Editing an antibody Fv against a NEAT domain-containing protein from Robinsoniella

The target, a NEAT domain-containing protein from Robinsoniella: MNRIAKKLFAAGLAGSMTLSMGLTAFAAEQQGPFDAKLYKTGTTTLSMGDGALLDAVYTETSGGIQVTVNVDEGFKAYGMSGSLTKVYMDTDGDGVINKDVNVVADRDGNDKTDALIFTYTGPVSDTENLKIKGDFTISVLNFMPMNSIGDLVIENHAK

The starting Fv, with VH and VL each numbered sequentially: VH: EVQLVESGGVVVQPGGSLRLSCAASGFTFSDYLMSWVRQAPGKGLEWVSLITPEEDTTYYADSVKGRFTISRDNSKNSLYLQMSSLRAEDTALYYCASDGKIDGDRYFPGMTVWGKGTTVTVSS VL: DIQMTQSPSSLSASVGDRVTITCQASQVIYDVLNWYQQKPGKAPKLLIYDIDTLYTGVPSRFSGSGSGTDFTFTISSLQPEDIATYYCQQSFSFPFTFGPGTKVDIK

The two are predicted to dock like this:
């Protein structure tokens, strides 16, 4: 948050600009792409679901950051076609996963997840990777669900 | 008793064909992915093929692609391996194995039930 | 294809010894690594799946560890009934592949 807020403030967009120009749209700057990794919770061991994650970007919002993790539709689990079908994230960084909102997205309408999209309101550091706990479900061949808790880590977001 | 029993292994000539069968009992066959695994005399294990429970989705080792066909009949609790264009290097003990279980919304990997195997010898 | 290697190819140890077998994958397989025991003249038997999870009924003297490409199987106190060949196996990518095996014997 501090780095993103500092960039927005340093750009001088808070000043005399009219609200009719959509100040949040002018103030919003997409950051990334960053590496996205999925670890088994509390470890440095990569989870198999990591193979589904391509990269991540984020932009400022009025309440936090919007995180977009790009997902490989061609992902394989146990050698078979897999898809992230349910993902719930700790969206406020308090250690409790928000089970109310499935953050998977299918932006091209082909019934395969191609992104995770959520608003994160928890702490963001200028010097540390963003680490968010999540509950991940991979569906293999559209009928074999596999569930795990993991840590989503967005790397190299600090400058 | 949880059991897999293979049959159909015989001596065949190179270029010949053979169908292996595997009969399952004592467990819910349709909950499992099924594999064939072979072991040449004095050698290690080689995975051959896998088939999914309710769909005809199949996978093969490169050494057998185009020559072997895996199939299953869940109503008969049976797994099959149709082999054609047999070669000397296909000589092995062929095992039938359960290769992962679906239990509700969970998948449990690993080949948990094995048969005793059936011997295929490809010799002129 | 993912090649699996094992070391050593064979070993002899005394009853009660700690036995360690290593397995290496030619590329990252995450945690999709199983261990099998095959006694002479018998079918293989699953001991461990997903690196370190013991299959039901497997004695606690067996354990696994590792990550990524490098994995270890341990028998904490070798017993006479542990005479067997041990195989690692990846099921991350088709074709599924086994290591070449490690033969364990008693001195």
């Amino acid at each position: 948050m501090n780095r993103i807020a500092k960039k927005l403030f340093a750009a001088g967009l808070a000043g005399s600009m009219t609200l009719s120009m959509g100040l949040t749209a002018f103030a919003a700057e997409q950051q990334g792409p960053f590496d996205a990794k999925l670890y088994k919770t509390g470890t440095t061991t990569l989870s198999m679901g990591d193979g589904a994650l391509l990269d991540a970007v984020y932009t400022e919002t009025s309440g936090g950051i919007q995180v977009t993790v790009n997902v490989d539709e061609g992902f394989k689990a146990y050698g078979m076609s897999g898809s992230l079908t349910k993902v719930y994230m700790d969206t406020d960084g308090d250690g409790v996963i928000n089970k109310d909102v499935n953050v998977v997205a299918d932006r091209d309408g082909n019934d395969k997840t191609d992104a995770l999209i959520f608003t994160y309101t928890g702490p963001v550091s200028d010097t540390e990777n963003l680490k968010i706990k999540g509950d991940f479900t991979i569906s293999v061949l559209n009928f074999m669900p596999m569930n795990s808790i993991g840590d989503l880590v967005i790397e190299n977001h600090a400058k | 008793e949880v059991q897999l029993v293979e049959s159909g292994g015989v001596v065949v000539q190179p270029g010949g064909s053979l169908r292996l069968s595997c009969a399952a009992s004592g467990f819910t066959f349709s909950d499992y992915l099924m594999s064939w695994v072979r072991q040449a005399p004095g050698k290690g294990l080689e995975w051959v093929s896998l088939i999914t429970p309710e769909e005809d989705t199949t996978y093969y080792a490169d050494s057998v692609k185009g020559r072997f066909t895996i199939s299953r009949d869940n109503s008969k609790n049976s797994l099959y391996l149709q082999m054609s264009s047999l070669r000397a290097e296909d000589t092995a003990l062929y095992y039938c194995a359960s290769d992962g279980k679906i239990d509700g919304d969970r998948y449990f990997p690993g080949m948990t039930v094995w048969g005793k195997g059936t011997t295929v010898t490809v010799s002129s | 294809d993912i090649q699996m290697t094992q070391s050593p190819s064979s070993l002899s140890a005394s009853v009660g010894d700690r036995v360690t077998i290593t397995c290496q994958a030619s590329q990252v397989i995450y945690d999709v690594l199983n261990w099998y025991q095959q006694k002479p003249g018998k079918a293989p038997k699953l001991l461990i799946y997903d690196i370190d999870t013991l299959y039901t009924g497997v004695p606690s003297r067996f354990s696994g560890s590792g990550s990524g490409t490098d994995f270890t199987f341990t028998i904490s106190s070798l017993q006479p009934e542990d005479i067997a060949t041990y195989y690692c196996q990846q099921s991350f990518s088709f074709p599924f592949t086994f290591g070449p095996g490690t033969k364990v014997d008693i001195k």

All structures and binding changes described here were computational predictions, and none was checked by measurement.

The first candidate put glutamine in place of VH Gly104, glutamate in place of VL Phe92 and threonine in place of VL Ser93. The result was a predicted loss of affinity. Neither it nor the starting design could be placed reliably on the target, so no contacts could explain the difference, and the start remained the incumbent.

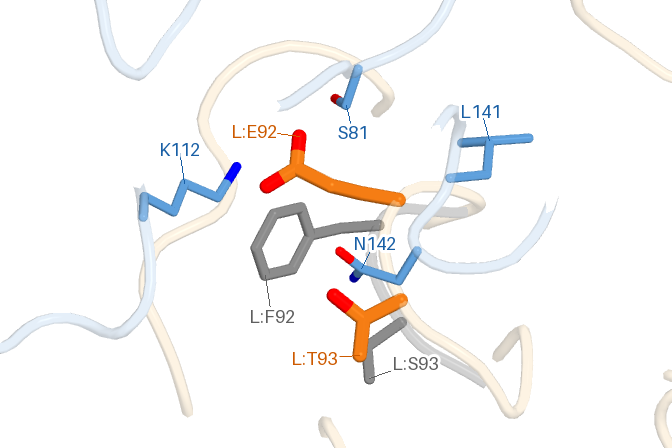
VL Phe92 to glutamate and Ser93 to threonine near target Ser81, Lys112, Leu141 and Asn142, with the old binder overlaid on the new pose (old side chains gray, new orange, target blue). Throughout, dashed lines are the polar contacts of just the one model drawn; the discussion ignores those that don't recur across predictions.

With methionine in place of VH Leu33, threonine in place of VH Tyr59 and alanine in place of VL Asp31, affinity was estimated to be lower than the incumbent's. The edits touched CDR-H1, CDR-H2 and CDR-L1, but the pose stayed uncertain and none could be singled out. All were dropped.

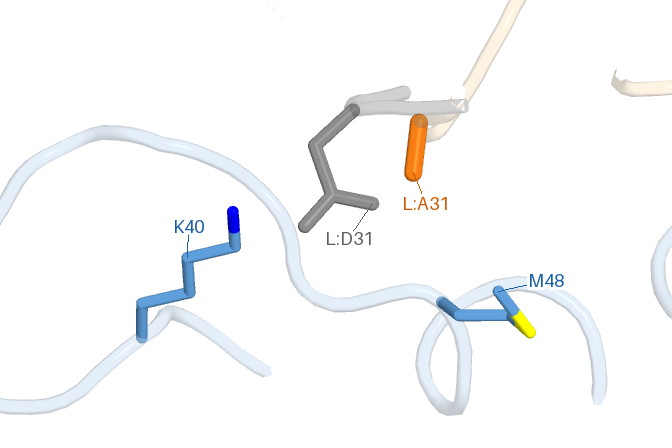
VL Asp31 to alanine, with target Lys40 and Met48.

Asparagine in place of VH Asp105, valine in place of VH Tyr107 and tyrosine in place of VL Phe92 amounted to a predicted setback. CDR-H3 gave up a charge and an aromatic ring, but without a trustworthy pose their roles were unknown. The incumbent stayed.

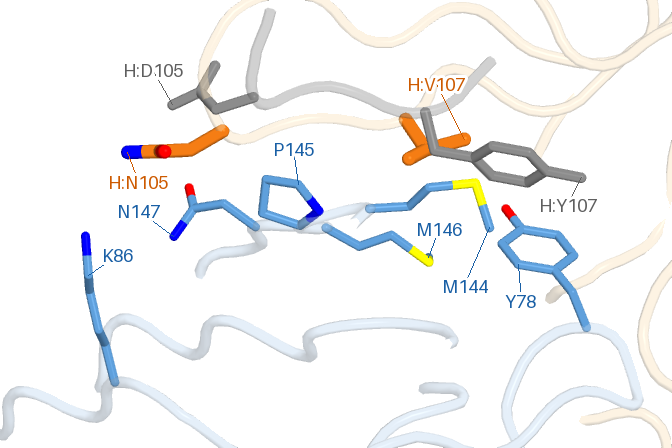
VH Tyr107 to valine and Asp105 to asparagine, with target Tyr78, Lys86 and Met144 through Asn147.

A candidate with tyrosine in place of VH Leu33, glycine in place of VH Asp105 and phenylalanine in place of VH Tyr107 was predicted to perform worse than the incumbent. Again there was no dependable interface from which to read a cause, and the edits were discarded.

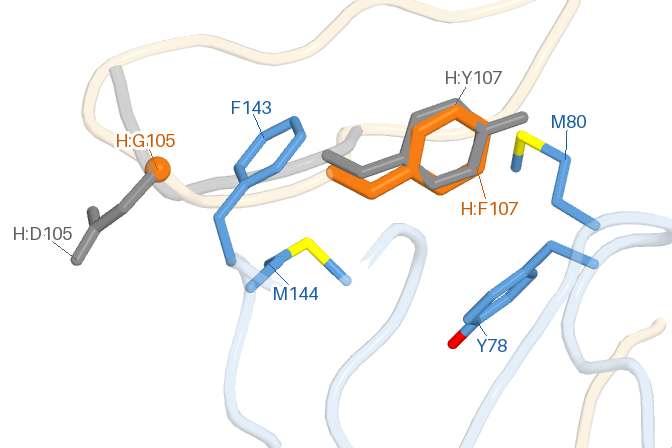
VH Tyr107 to phenylalanine and Asp105 to glycine near target Tyr78, Met80, Phe143 and Met144, with the old binder overlaid on the new pose.

With alanine in place of VL Val32, in CDR-L1, modelled binding was stronger than the incumbent's. A credible pose now emerged, with the alanine resting against target Tyr78, a loop residue. Its small methyl group may have left room for the tyrosine ring that branched valine did not, although the earlier pose was too uncertain to confirm this. This candidate became the incumbent.

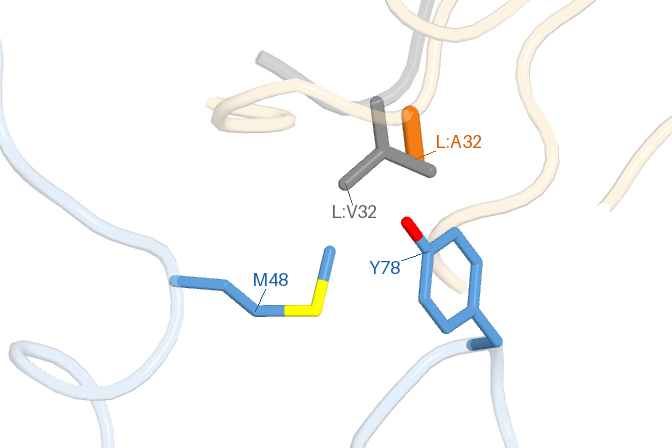
VL Val32 to alanine, with target Met48 and Tyr78.

Phenylalanine in place of VH Pro109, leucine in place of VL Ser91 and glutamate in place of VL Ser93 raised predicted affinity greatly. In CDR-H3, the proline had packed against target Tyr78, while phenylalanine also reached target Met80 and Met146. In CDR-L3, Ser91 had only grazed target Tyr78 and Gly79, whereas leucine settled against Tyr78. Position 93 just brushed target Gly79 both before and after.

Nearby, VH Leu33, Pro53 and Tyr107 gained packing on target Met144, Phe143 and Pro145, respectively. VH Ile102 left target Phe143 and Met144, and VH Tyr107 left target Tyr78. Larger nonpolar side chains plausibly filled this aromatic, methionine-rich surface better, but the credit could not be divided among the edits. All three were carried forward.

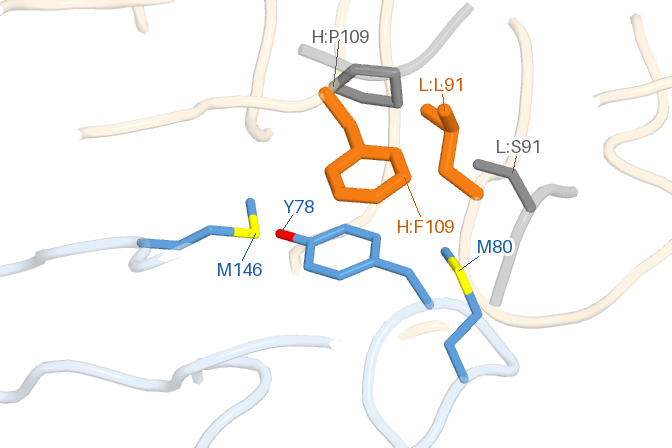
VH Pro109 to phenylalanine and VL Ser91 to leucine, with target Tyr78, Met80 and Met146.

Glycine in place of VH Asp105, this time alone, left predicted affinity about level. The aspartate had made only glancing contact with target Pro145, and glycine made no lasting contact at all. This CDR-H3 side chain apparently contributed little, and the incumbent was kept.

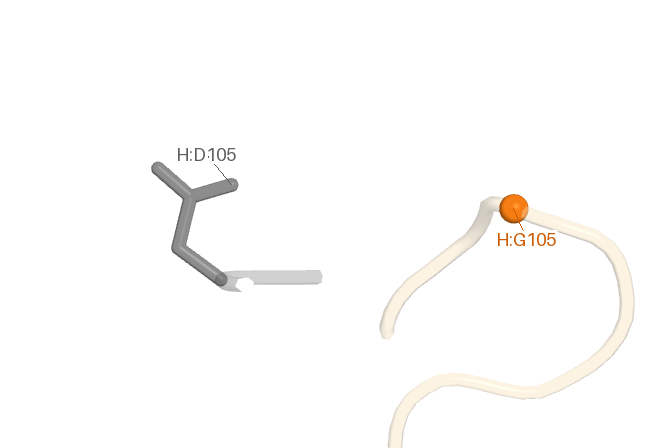
VH Asp105 to glycine, with the old binder overlaid on the new pose and no target residue near enough to draw.

With glutamine in place of VH Leu33, estimated affinity was close to the incumbent's. Leucine had packed against target Met144, while the more polar glutamine only skimmed that residue and target Met80. Close packing here seemed dispensable, but the edit offered no advantage and was not kept.

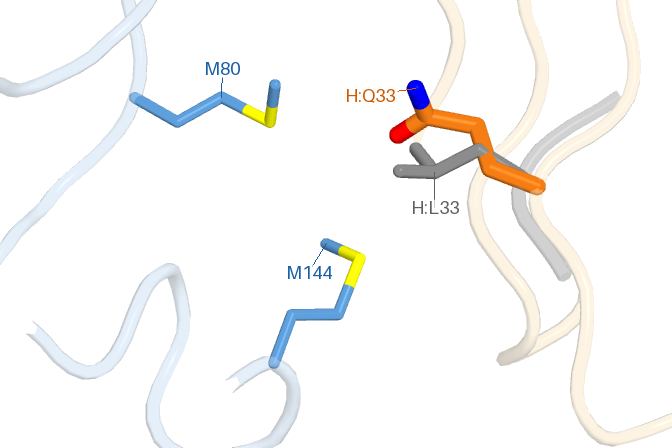
VH Leu33 to glutamine, with target Met80 and Met144.

Glutamate in place of VL Phe94, in CDR-L3, was a computed setback. The ring had lain against target Gly79 and Met80, whereas glutamate hardly reached Gly79 and lost Met80. A flat ring can sit close to a glycine backbone and a methionine side chain, and a carboxylate was probably a poor substitute on a surface with no charge to pair with. Phe94 stayed.

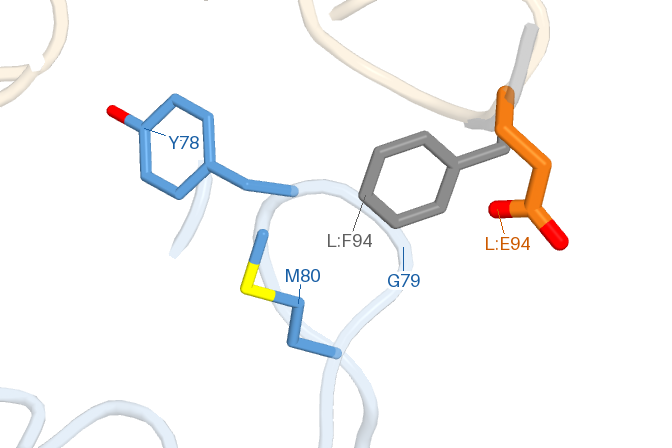
VL Phe94 to glutamate, with target Tyr78, Gly79 and Met80.

The candidate with phenylalanine in place of VH Tyr107, phenylalanine in place of VL Leu91 and leucine in place of VL Phe96 was predicted to perform far worse than the incumbent. VH position 107 kept its packing on target Met144 and its backbone hydrogen bond to target Pro145, but its other packing moved from Pro145 to Met146. VL position 91 still lay against target Tyr78, while Leu96 lost the contact Phe96 had made there.

VL Phe92 gained a backbone hydrogen bond with target Tyr78, but VH Thr52 left target Leu141, and VL Asp31 left target Ser47 and Met48. Such scattered changes suggested a shifted fit that could not be traced to one edit. None was kept.

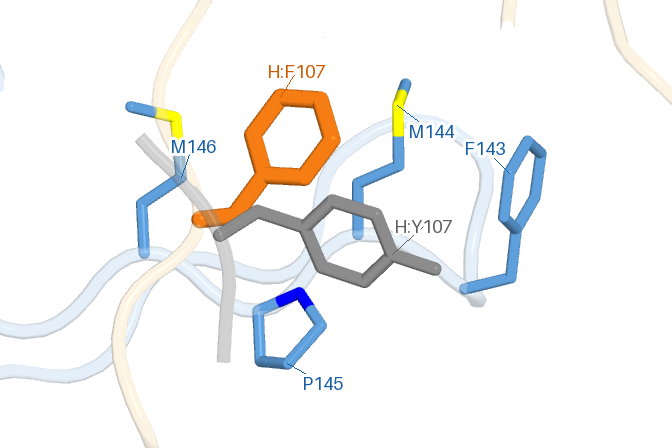
VH Tyr107 to phenylalanine, with target Phe143, Met144, Pro145 and Met146.

With leucine in place of VH Pro53, asparagine in place of VL Tyr30 and phenylalanine in place of VL Leu91, modelled binding was much weaker than the incumbent's. VH position 53 still packed against target Phe143, and VL position 91 against target Tyr78. But where Tyr30 had covered target Leu46, Ser47, Met48 and Asp50, the smaller asparagine reached only Leu46. VL Phe94 also lost target Gly79, and VL Phe96 lost target Tyr78.

Removing the broad CDR-L1 ring was one plausible cause. Crowding by VL Phe91, shared with the previous candidate, was another, but neither was tested alone. The incumbent stood.

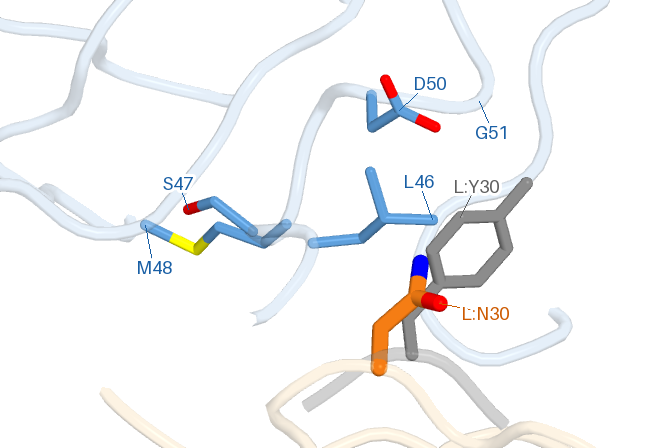
VL Tyr30 to asparagine, with target Leu46, Ser47, Met48, Asp50 and Gly51.

Arginine in place of VL Phe96 raised predicted affinity over the incumbent. Phenylalanine had packed against target Tyr78, and arginine instead formed a hydrogen bond to that residue's backbone. VL Asp50 also gained a hydrogen bond to target Tyr78. VL Asp31 exchanged its contacts with target Ser47 and Met48 for a salt bridge to target Lys40, while VH Leu33 lost its packing on target Met144.

Arginine's long reach and hydrogen-bond donors seemed to suit this CDR-L3 position, offering a polar link that neither phenylalanine nor leucine could supply. This candidate became the incumbent.

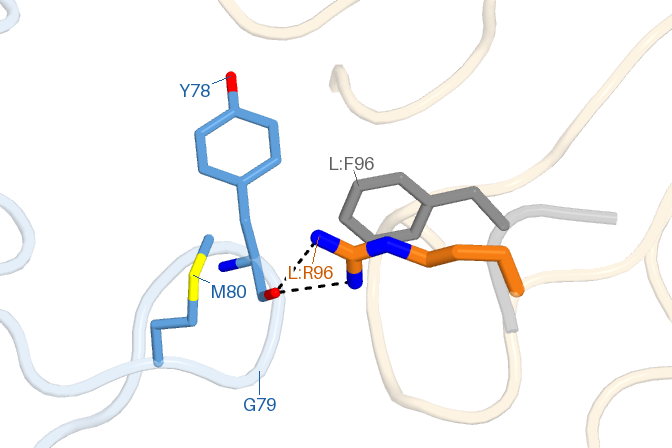
VL Phe96 to arginine, with target Tyr78, Gly79 and Met80.

Phenylalanine in place of VL Tyr30, glutamine in place of VL Asp31 and glutamine in place of VL Glu93 gave predicted parity. The new ring covered target Leu46, Ser47 and Met48 as tyrosine had, suggesting that the hydroxyl mattered little. Gln31 lost the salt bridge to target Lys40 but packed against target Met48 and hydrogen-bonded to its backbone, perhaps an even trade. Position 93 still only grazed target Gly79. The edits were not adopted.

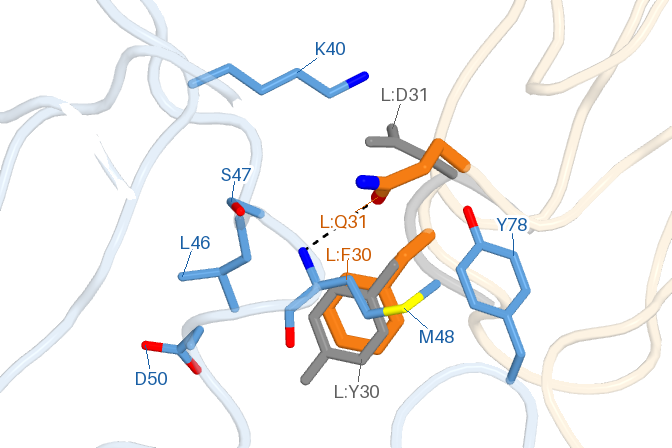
VL Tyr30 to phenylalanine and Asp31 to glutamine, with target Lys40, Leu46, Ser47, Met48, Asp50 and Tyr78.

With tyrosine in place of VL Phe92, affinity was estimated to be near the incumbent's. Packing against target Met48 disappeared, but the backbone-to-backbone hydrogen bond with target Gly79 survived. That bond, which needs no particular side chain, may have been the more useful contact. Phe92 was retained.

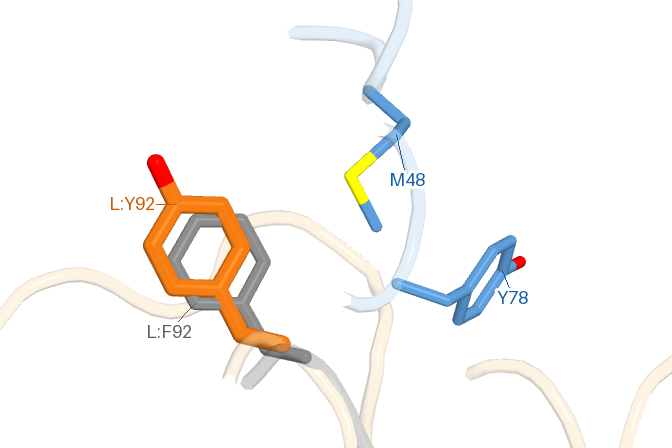
VL Phe92 to tyrosine, with target Met48 and Tyr78.

Serine in place of VH Asp31, asparagine in place of VH Phe108 and methionine in place of VL Leu91 were together a neutral change in the prediction. Serine lost a faint contact with target Phe143. VH position 108 stayed marginal, brushing target Tyr78 and Met146 instead of Met144 and Met146, and Met91 met target Tyr78 more loosely than leucine had.

VH Leu33 moved from target Met80 to Met144, and VH Phe109 lost target Val140. VL Asp31 swapped its salt bridge for a hydrogen bond to the target Met48 backbone, and VL Asp50 gained a backbone hydrogen bond with target Lys40. These shifts may have cancelled out, and the incumbent remained.

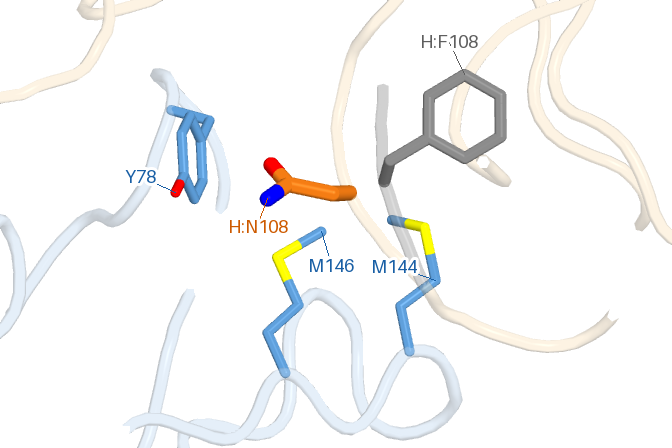
VH Phe108 to asparagine, with target Tyr78, Met144 and Met146.

The best design overall carried VH Phe109 and VL Ala32, Leu91, Glu93 and Arg96. It had a confidently modelled interface and was predicted to bind far better than the start.

Its sequence: VH: EVQLVESGGVVVQPGGSLRLSCAASGFTFSDYLMSWVRQAPGKGLEWVSLITPEEDTTYYADSVKGRFTISRDNSKNSLYLQMSSLRAEDTALYYCASDGKIDGDRYFFGMTVWGKGTTVTVSS VL: DIQMTQSPSSLSASVGDRVTITCQASQVIYDALNWYQQKPGKAPKLLIYDIDTLYTGVPSRFSGSGSGTDFTFTISSLQPEDIATYYCQQLFEFPRTFGPGTKVDIK

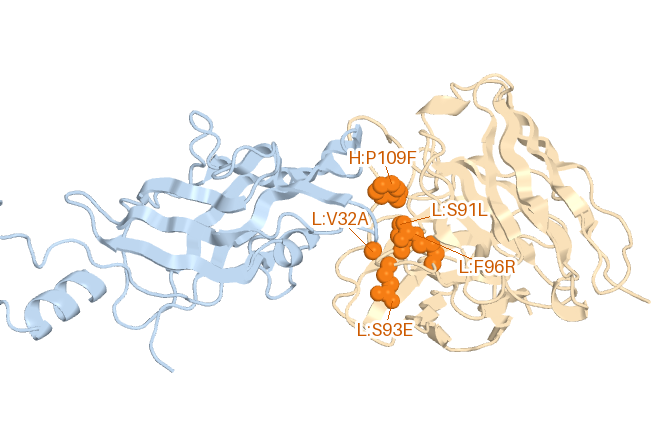
The final complex, with the target pale blue, the binder pale orange and side chains that differ from the start as orange spheres.

The predictions favored a binder built around the target's Tyr78 to Met80 loop. Target Tyr78 was best served by small VL Ala32, aliphatic VL Leu91 and aromatic VH Phe109, with hydrogen bonds from VL Asp50 and Arg96. VL Phe94 covered target Gly79 and Met80, and the backbone of VL position 92 bonded to Gly79. On the target's hydrophobic stretch from Val140 to Met146, the favored design packed VH Phe109 and Tyr107, supported by VH Leu33, Thr52 and Pro53. Target Leu46 to Met48 appeared to suit an aromatic ring at VL position 30, while the salt bridge from VL Asp31 to target Lys40 seemed replaceable.

VH positions 33 and 105 tolerated the single edits tried on the posed interface. The clearest thing to avoid was glutamate at VL position 94. Phenylalanine at VL position 91, asparagine at VL position 30 and leucine at VL position 96 also warranted caution, though their large predicted losses came only in combination with other edits.